# Antibody Fv variants against a methyltransferase DNA-binding domain protein

The target was a methylated-DNA-[protein]-cysteine S-methyltransferase DNA binding domain-containing protein from Acidobacteriota.

Target sequence: MSWDPVYRLVKQIPRGRVLTYGALARALRLQGGARSAGRAMAASPSGKGIPWHRVVGDRGRILIREPYASLQRKLLESEGVAVVGHQVDLAQHLWNPPHKSTRRKKKKSSRPS

Starting Fv, numbered sequentially along each chain: VH: QVQLQESGPGLVKPSETLSLTCTVSGFSVSGALWHWVRQAPGKGLEWLGVIYDDIELYYNTPFTSRLTISVDTSKNQFSLKLSSVTAADTAVYYCARDNGRAFDHWGQGTLVTVSS VL: EIVLTQSPDFQSVTPKEKVTITCRASQSVDDLLHWYQQKPDQSPKLLIKHASELASGIPSRFSGSGSGTDFTLTINSLEAEDAATYYCQQSYSLPFTFGQGTKLEIK

All structures and effects on binding described here were computed, so they are plausible estimates and not measurements.

## The central loops

The first step, heavy-chain D98T in CDR-H3, was disfavored by the calculation relative to the starting Fv, which served as the template (the best design so far). The aspartate had packed against and hydrogen-bonded to target Y68, while its backbone bonded to target S46. Threonine made no steady contact, and the pose shifted, suggesting that it could not replace the carboxylate as a partner for the tyrosine.

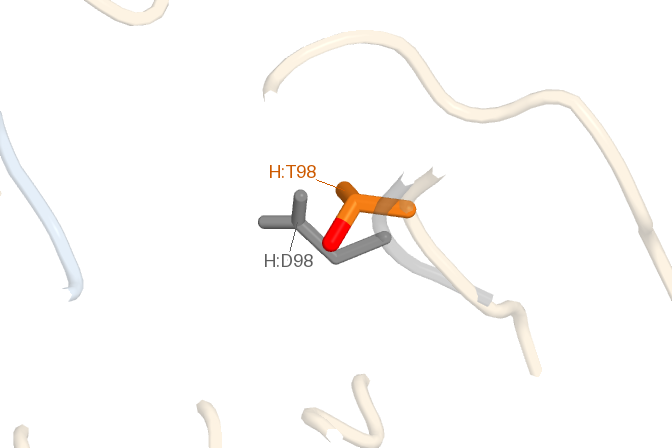
Heavy-chain D98T with the old binder laid onto the new pose, old side chain gray and new orange; target residues, blue in other close-ups, are too distant to be drawn. Each close-up shows one of several predicted models, with close polar atoms joined by dashes; the text follows the consensus of the predictions, so the two can differ.

The calculation strongly disfavored heavy-chain I55T, in CDR-H2. Isoleucine had rested against target K74, possibly along the hydrocarbon part of the lysine, which would suit a smaller, polar threonine less well. The variant could not be placed reliably on the target, so its contacts were uncertain.

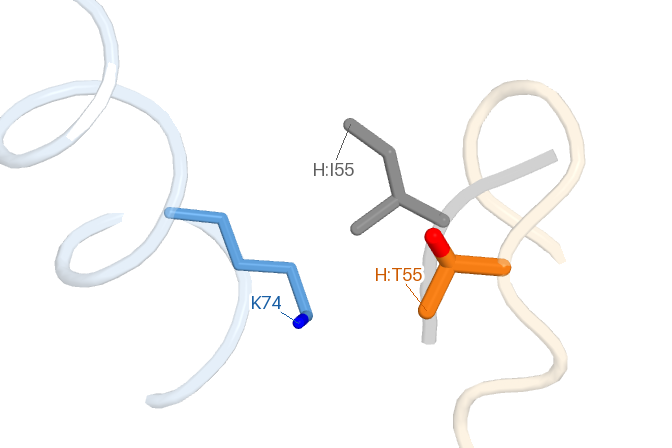
Heavy-chain I55T and target K74, with the variant laid onto the earlier design's pose.

Light-chain H50L, in CDR-L2, was disfavored. Histidine had covered target A42 and A43, whereas leucine only grazed target R65 in a shifted pose. Heavy-chain Y58 also lost its hydrogen bond to target E66 and its packing with P67. The flat ring may have fitted the alanine patch better than a branched side chain did.

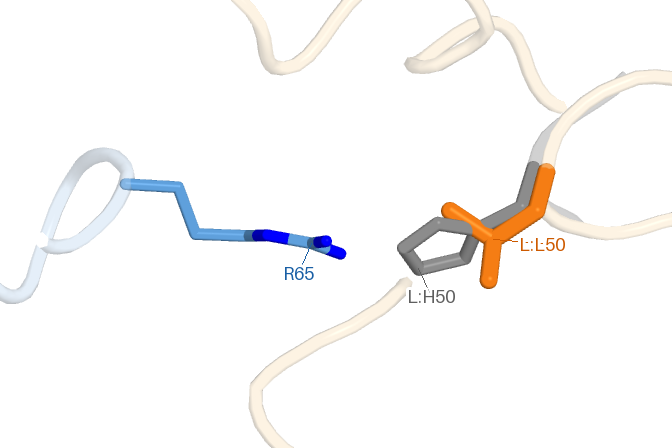
Light-chain H50L and target R65, with the old binder laid onto the new pose.

In CDR-L3, light-chain F96L was heavily disfavored by the calculation. Phenylalanine had lain against target P67 and Y68, and with leucine no dependable pose emerged. Aromatic rings pack well with both proline and tyrosine, so losing the ring was a plausible cause.

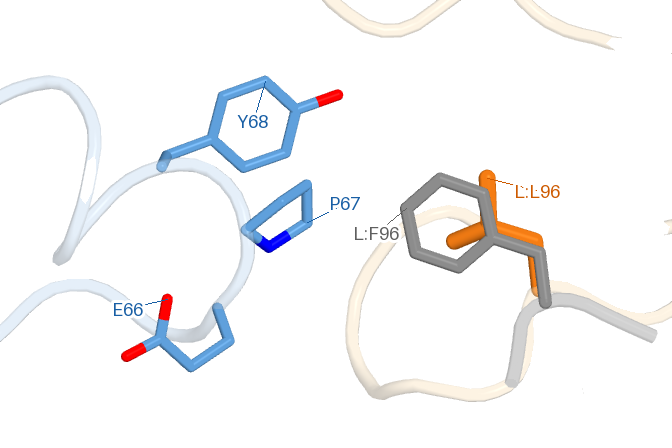
Light-chain F96L beside target E66, P67 and Y68.

The next step, heavy-chain G100F in CDR-H3, was strongly disfavored. Glycine had only brushed target A42, A43 and S44, while phenylalanine packed against target A42, W52 and Y68. Other contacts went missing, however: heavy-chain R101 left target A42, heavy-chain Y52 left target L75, and heavy-chain Y58 lost its bond to target E66. Making room for the ring apparently cost more than it returned.

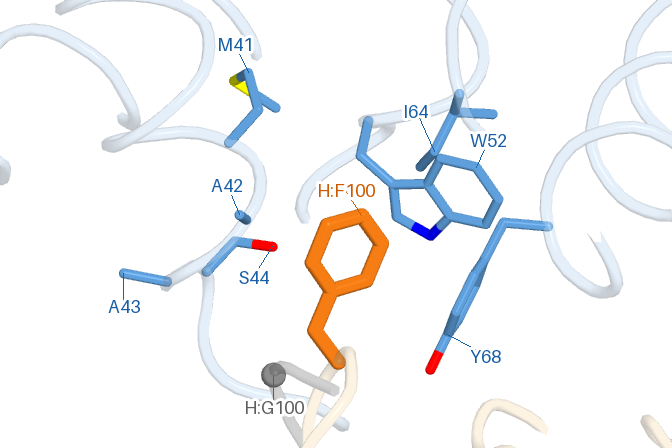
Heavy-chain G100F among target residues including A42, S44, W52 and Y68.

At the same position, the calculation disfavored heavy-chain G100W, though less severely. Tryptophan packed with target A42, W52, I64 and Y68 and formed hydrogen bonds to A42, S44 and Y68. The pose moved, and heavy-chain N99 lost its bond to the target S46 backbone. The added polar contacts may have offset some of the cost of bulk, but glycine stayed in the template.

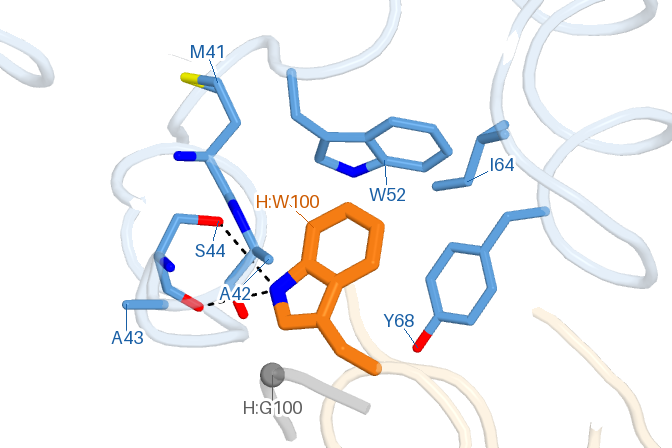
Heavy-chain G100W among target residues including A42, S44, W52, I64 and Y68.

## The light-chain edge

Light-chain E53T, in CDR-L2, was favored by the calculation and entered the template. Neither residue touched the target steadily, so the contacts did not explain the result.

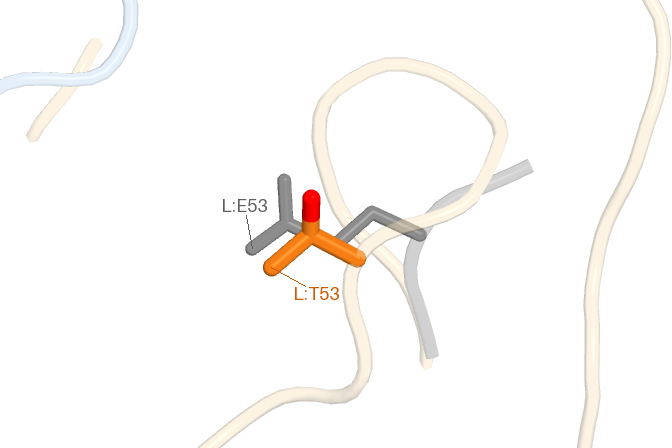
Light-chain E53T, with no target residue near enough to be drawn.

The calculation favored light-chain D31N in CDR-L1, and this substitution was carried forward too. Aspartate had formed a salt bridge with target R39. Asparagine packed against that arginine instead, and the neighboring light-chain D30 took over the salt bridge. One acid beside a neutral amide may have suited the arginine better than two adjacent acids.

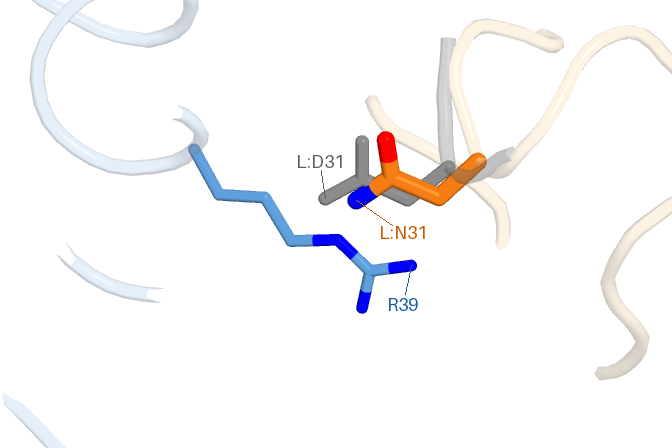
Light-chain D31N next to target R39.

## Around target E66, P67 and Y68

Heavy-chain Y58W, in CDR-H2, was neither favored nor disfavored, and was not kept. Although the tyrosine had touched the target in the starting Fv, it had no steady contact in this template, and tryptophan merely skimmed target P67. Heavy-chain L57 gained packing with target L71 while the heavy-chain D98 backbone lost its bond to target S46, perhaps an even trade.

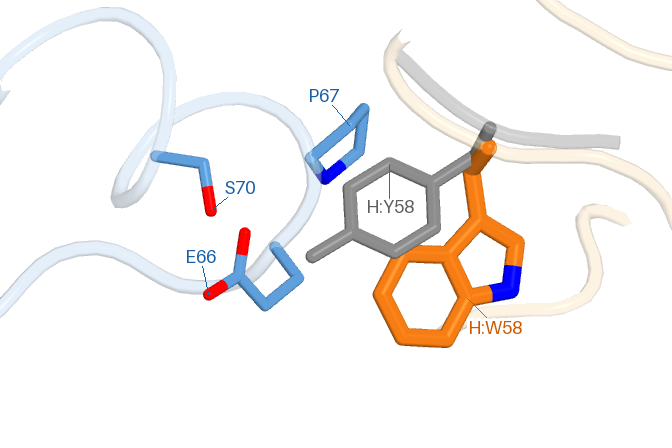
Heavy-chain Y58W with target E66, P67 and S70.

Light-chain F96W, in CDR-L3, came out disfavored. Phenylalanine had contacted both target P67 and Y68, but tryptophan retained only Y68. An aromatic ring alone did not seem sufficient, and its size or shape probably mattered as well.

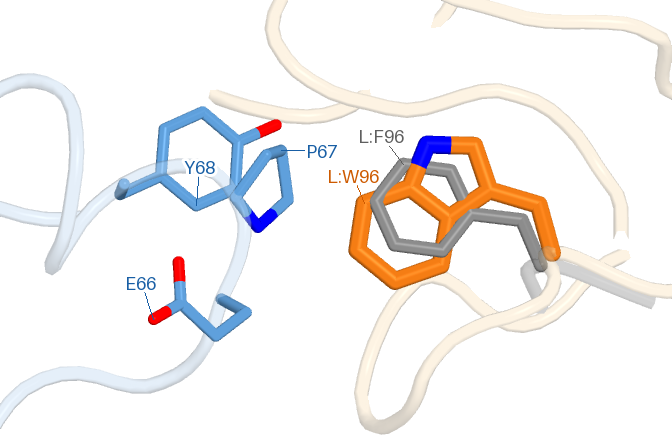
Light-chain F96W with target E66, P67 and Y68.

The calculation strongly disfavored heavy-chain D98L in CDR-H3. The backbone bond to target S46 survived, but the hydrogen bond and packing with target Y68 disappeared. Light-chain F96 also lost that tyrosine, and heavy-chain L33 lost target L71. Leucine resembles aspartate in shape but has no side-chain acceptor, so this result, like the threonine one, pointed to the importance of the bond to the tyrosine.

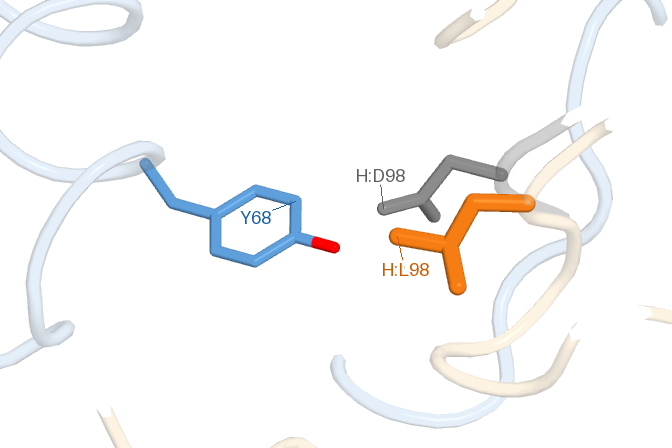
Heavy-chain D98L next to target Y68.

Heavy-chain L57T, in CDR-H2, made little difference to the calculation, and the template kept leucine. Threonine gave up the leucine's packing against target P67, and a backbone hydrogen bond between heavy-chain G100 and target S44 was lost. Neither contact appeared essential in this template.

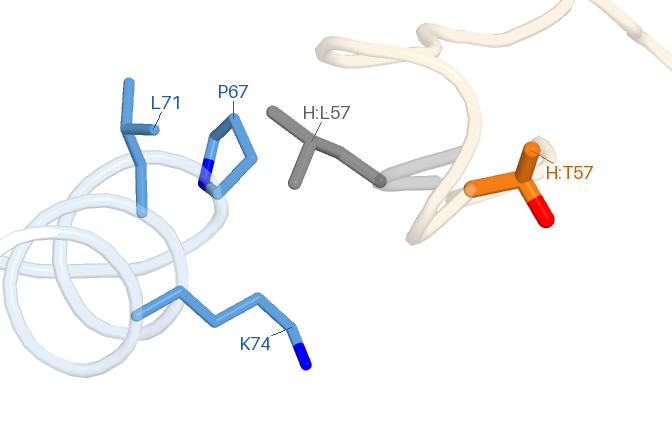
Heavy-chain L57T with target P67, L71 and K74.

The CDR-L3 substitution light-chain S91M was disfavored by a wide margin. Serine had lightly touched target Y68, and methionine made only glancing contact with target E66 and P67. Heavy-chain L57 reached target L71, but light-chain F96 lost its packing with target Y68. The longer side chain probably disturbed the fit around that tyrosine.

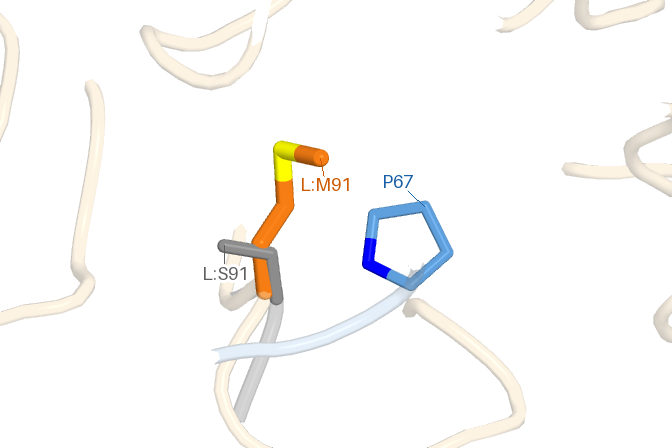
Light-chain S91M and target P67, with the old binder laid onto the new pose.

In the same loop, light-chain L94A was favored by the calculation and joined the template. Leucine had packed against target E66 and P67. Alanine kept the E66 packing and added a backbone-to-backbone hydrogen bond with it, possibly because a smaller side chain let the main chains approach.

Elsewhere, heavy-chain L57 gained target S70 and L71, and light-chain framework residue S67 hydrogen-bonded to target R39. In exchange, heavy-chain D98 lost its backbone bond to target S46, heavy-chain N99 left target P45, and light-chain H50 left target A42. The benefit could therefore have come from the wider rearrangement as much as from the new backbone bond.

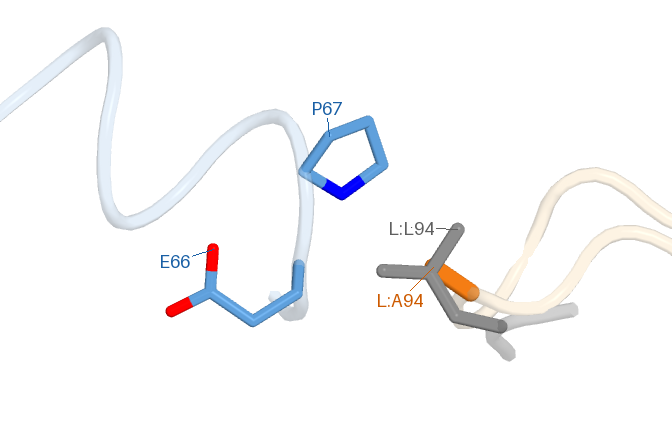
Light-chain L94A beside target E66 and P67.

The calculation disfavored heavy-chain R101W in CDR-H3. Arginine had packed against target A42 and Y68, and tryptophan kept both while adding I64. However, hydrogen bonds from light-chain S67 to target R39 and from light-chain Y92 to target R65 were lost, along with heavy-chain L57's packing against target P67. These losses may have outweighed the local gain.

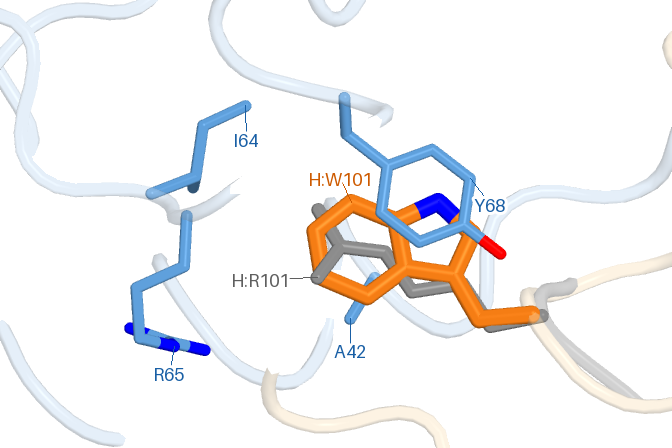
Heavy-chain R101W with target A42, I64, R65 and Y68.

Light-chain F96W, repeated on the template that now carried light-chain A94, was again disfavored. This time tryptophan contacted both target P67 and Y68, just as phenylalanine did. The contacts did not account for the outcome, which suggested that losing target P67 had not been the whole explanation earlier.

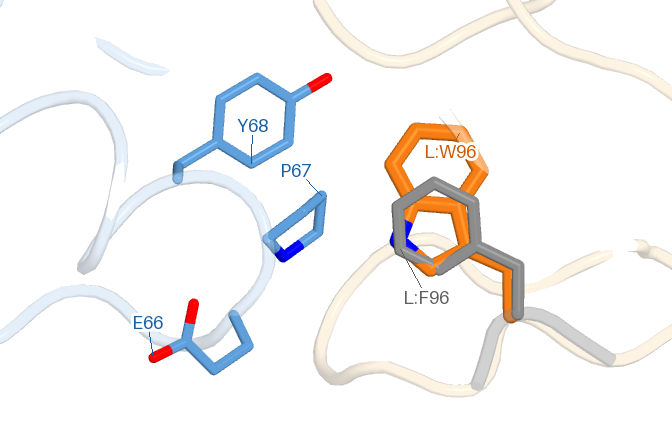
Light-chain F96W shown against target E66, P67 and Y68.

## The whole interface

The best design carried light-chain D31N/E53T/L94A with an unchanged heavy chain. The calculation strongly favored it over the starting Fv, and its interface was predicted with confidence.

Final sequence: VH: QVQLQESGPGLVKPSETLSLTCTVSGFSVSGALWHWVRQAPGKGLEWLGVIYDDIELYYNTPFTSRLTISVDTSKNQFSLKLSSVTAADTAVYYCARDNGRAFDHWGQGTLVTVSS VL: EIVLTQSPDFQSVTPKEKVTITCRASQSVDNLLHWYQQKPDQSPKLLIKHASTLASGIPSRFSGSGSGTDFTLTINSLEAEDAATYYCQQSYSAPFTFGQGTKLEIK

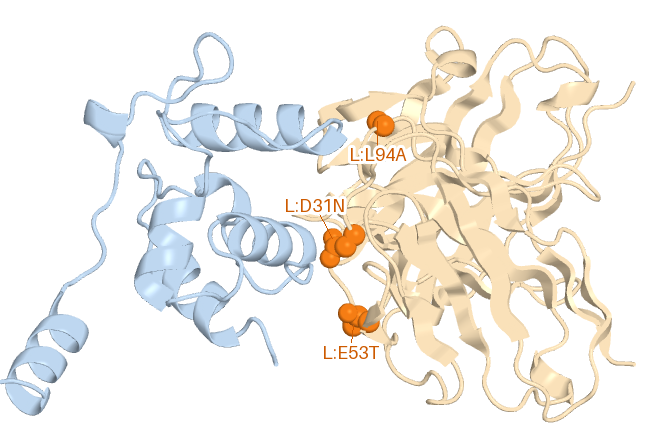
The final complex, with the target pale blue, the binder pale orange and the side chains that differ from the start as orange spheres.

The predictions favored a binder fitted closely around target P67 and Y68. Aspartate at heavy-chain 98 supplied a hydrogen bond to the tyrosine, and phenylalanine at light-chain 96 packed against both residues, outperforming leucine and tryptophan. On either side, the preferred residues were a hydrophobic isoleucine at heavy-chain 55 against target K74, arginine at heavy-chain 101 against target A42 and Y68, and histidine at light-chain 50 by target A43.

Small side chains were favored at several loop positions: glycine at heavy-chain 100, serine at light-chain 91 and alanine at light-chain 94. In the final model, the glycine and alanine bonded through their backbones to target S44 and E66, respectively. At the basic patch of target R35 and R39, the predictions preferred a neutral asparagine at light-chain 31, with light-chain D30 supplying the salt bridges. Threonine was preferred to glutamate at light-chain 53 for no visible reason, and heavy-chain 57 and 58 each tolerated the substitution tried.

The changes to avoid, according to the predictions, were those that broke the bond to target Y68, replaced the isoleucine at target K74 with a small polar residue, or put bulky side chains at heavy-chain 100 or light-chain 91. Large aromatic rings in CDR-H3 added local contacts, but each displaced others and was disfavored.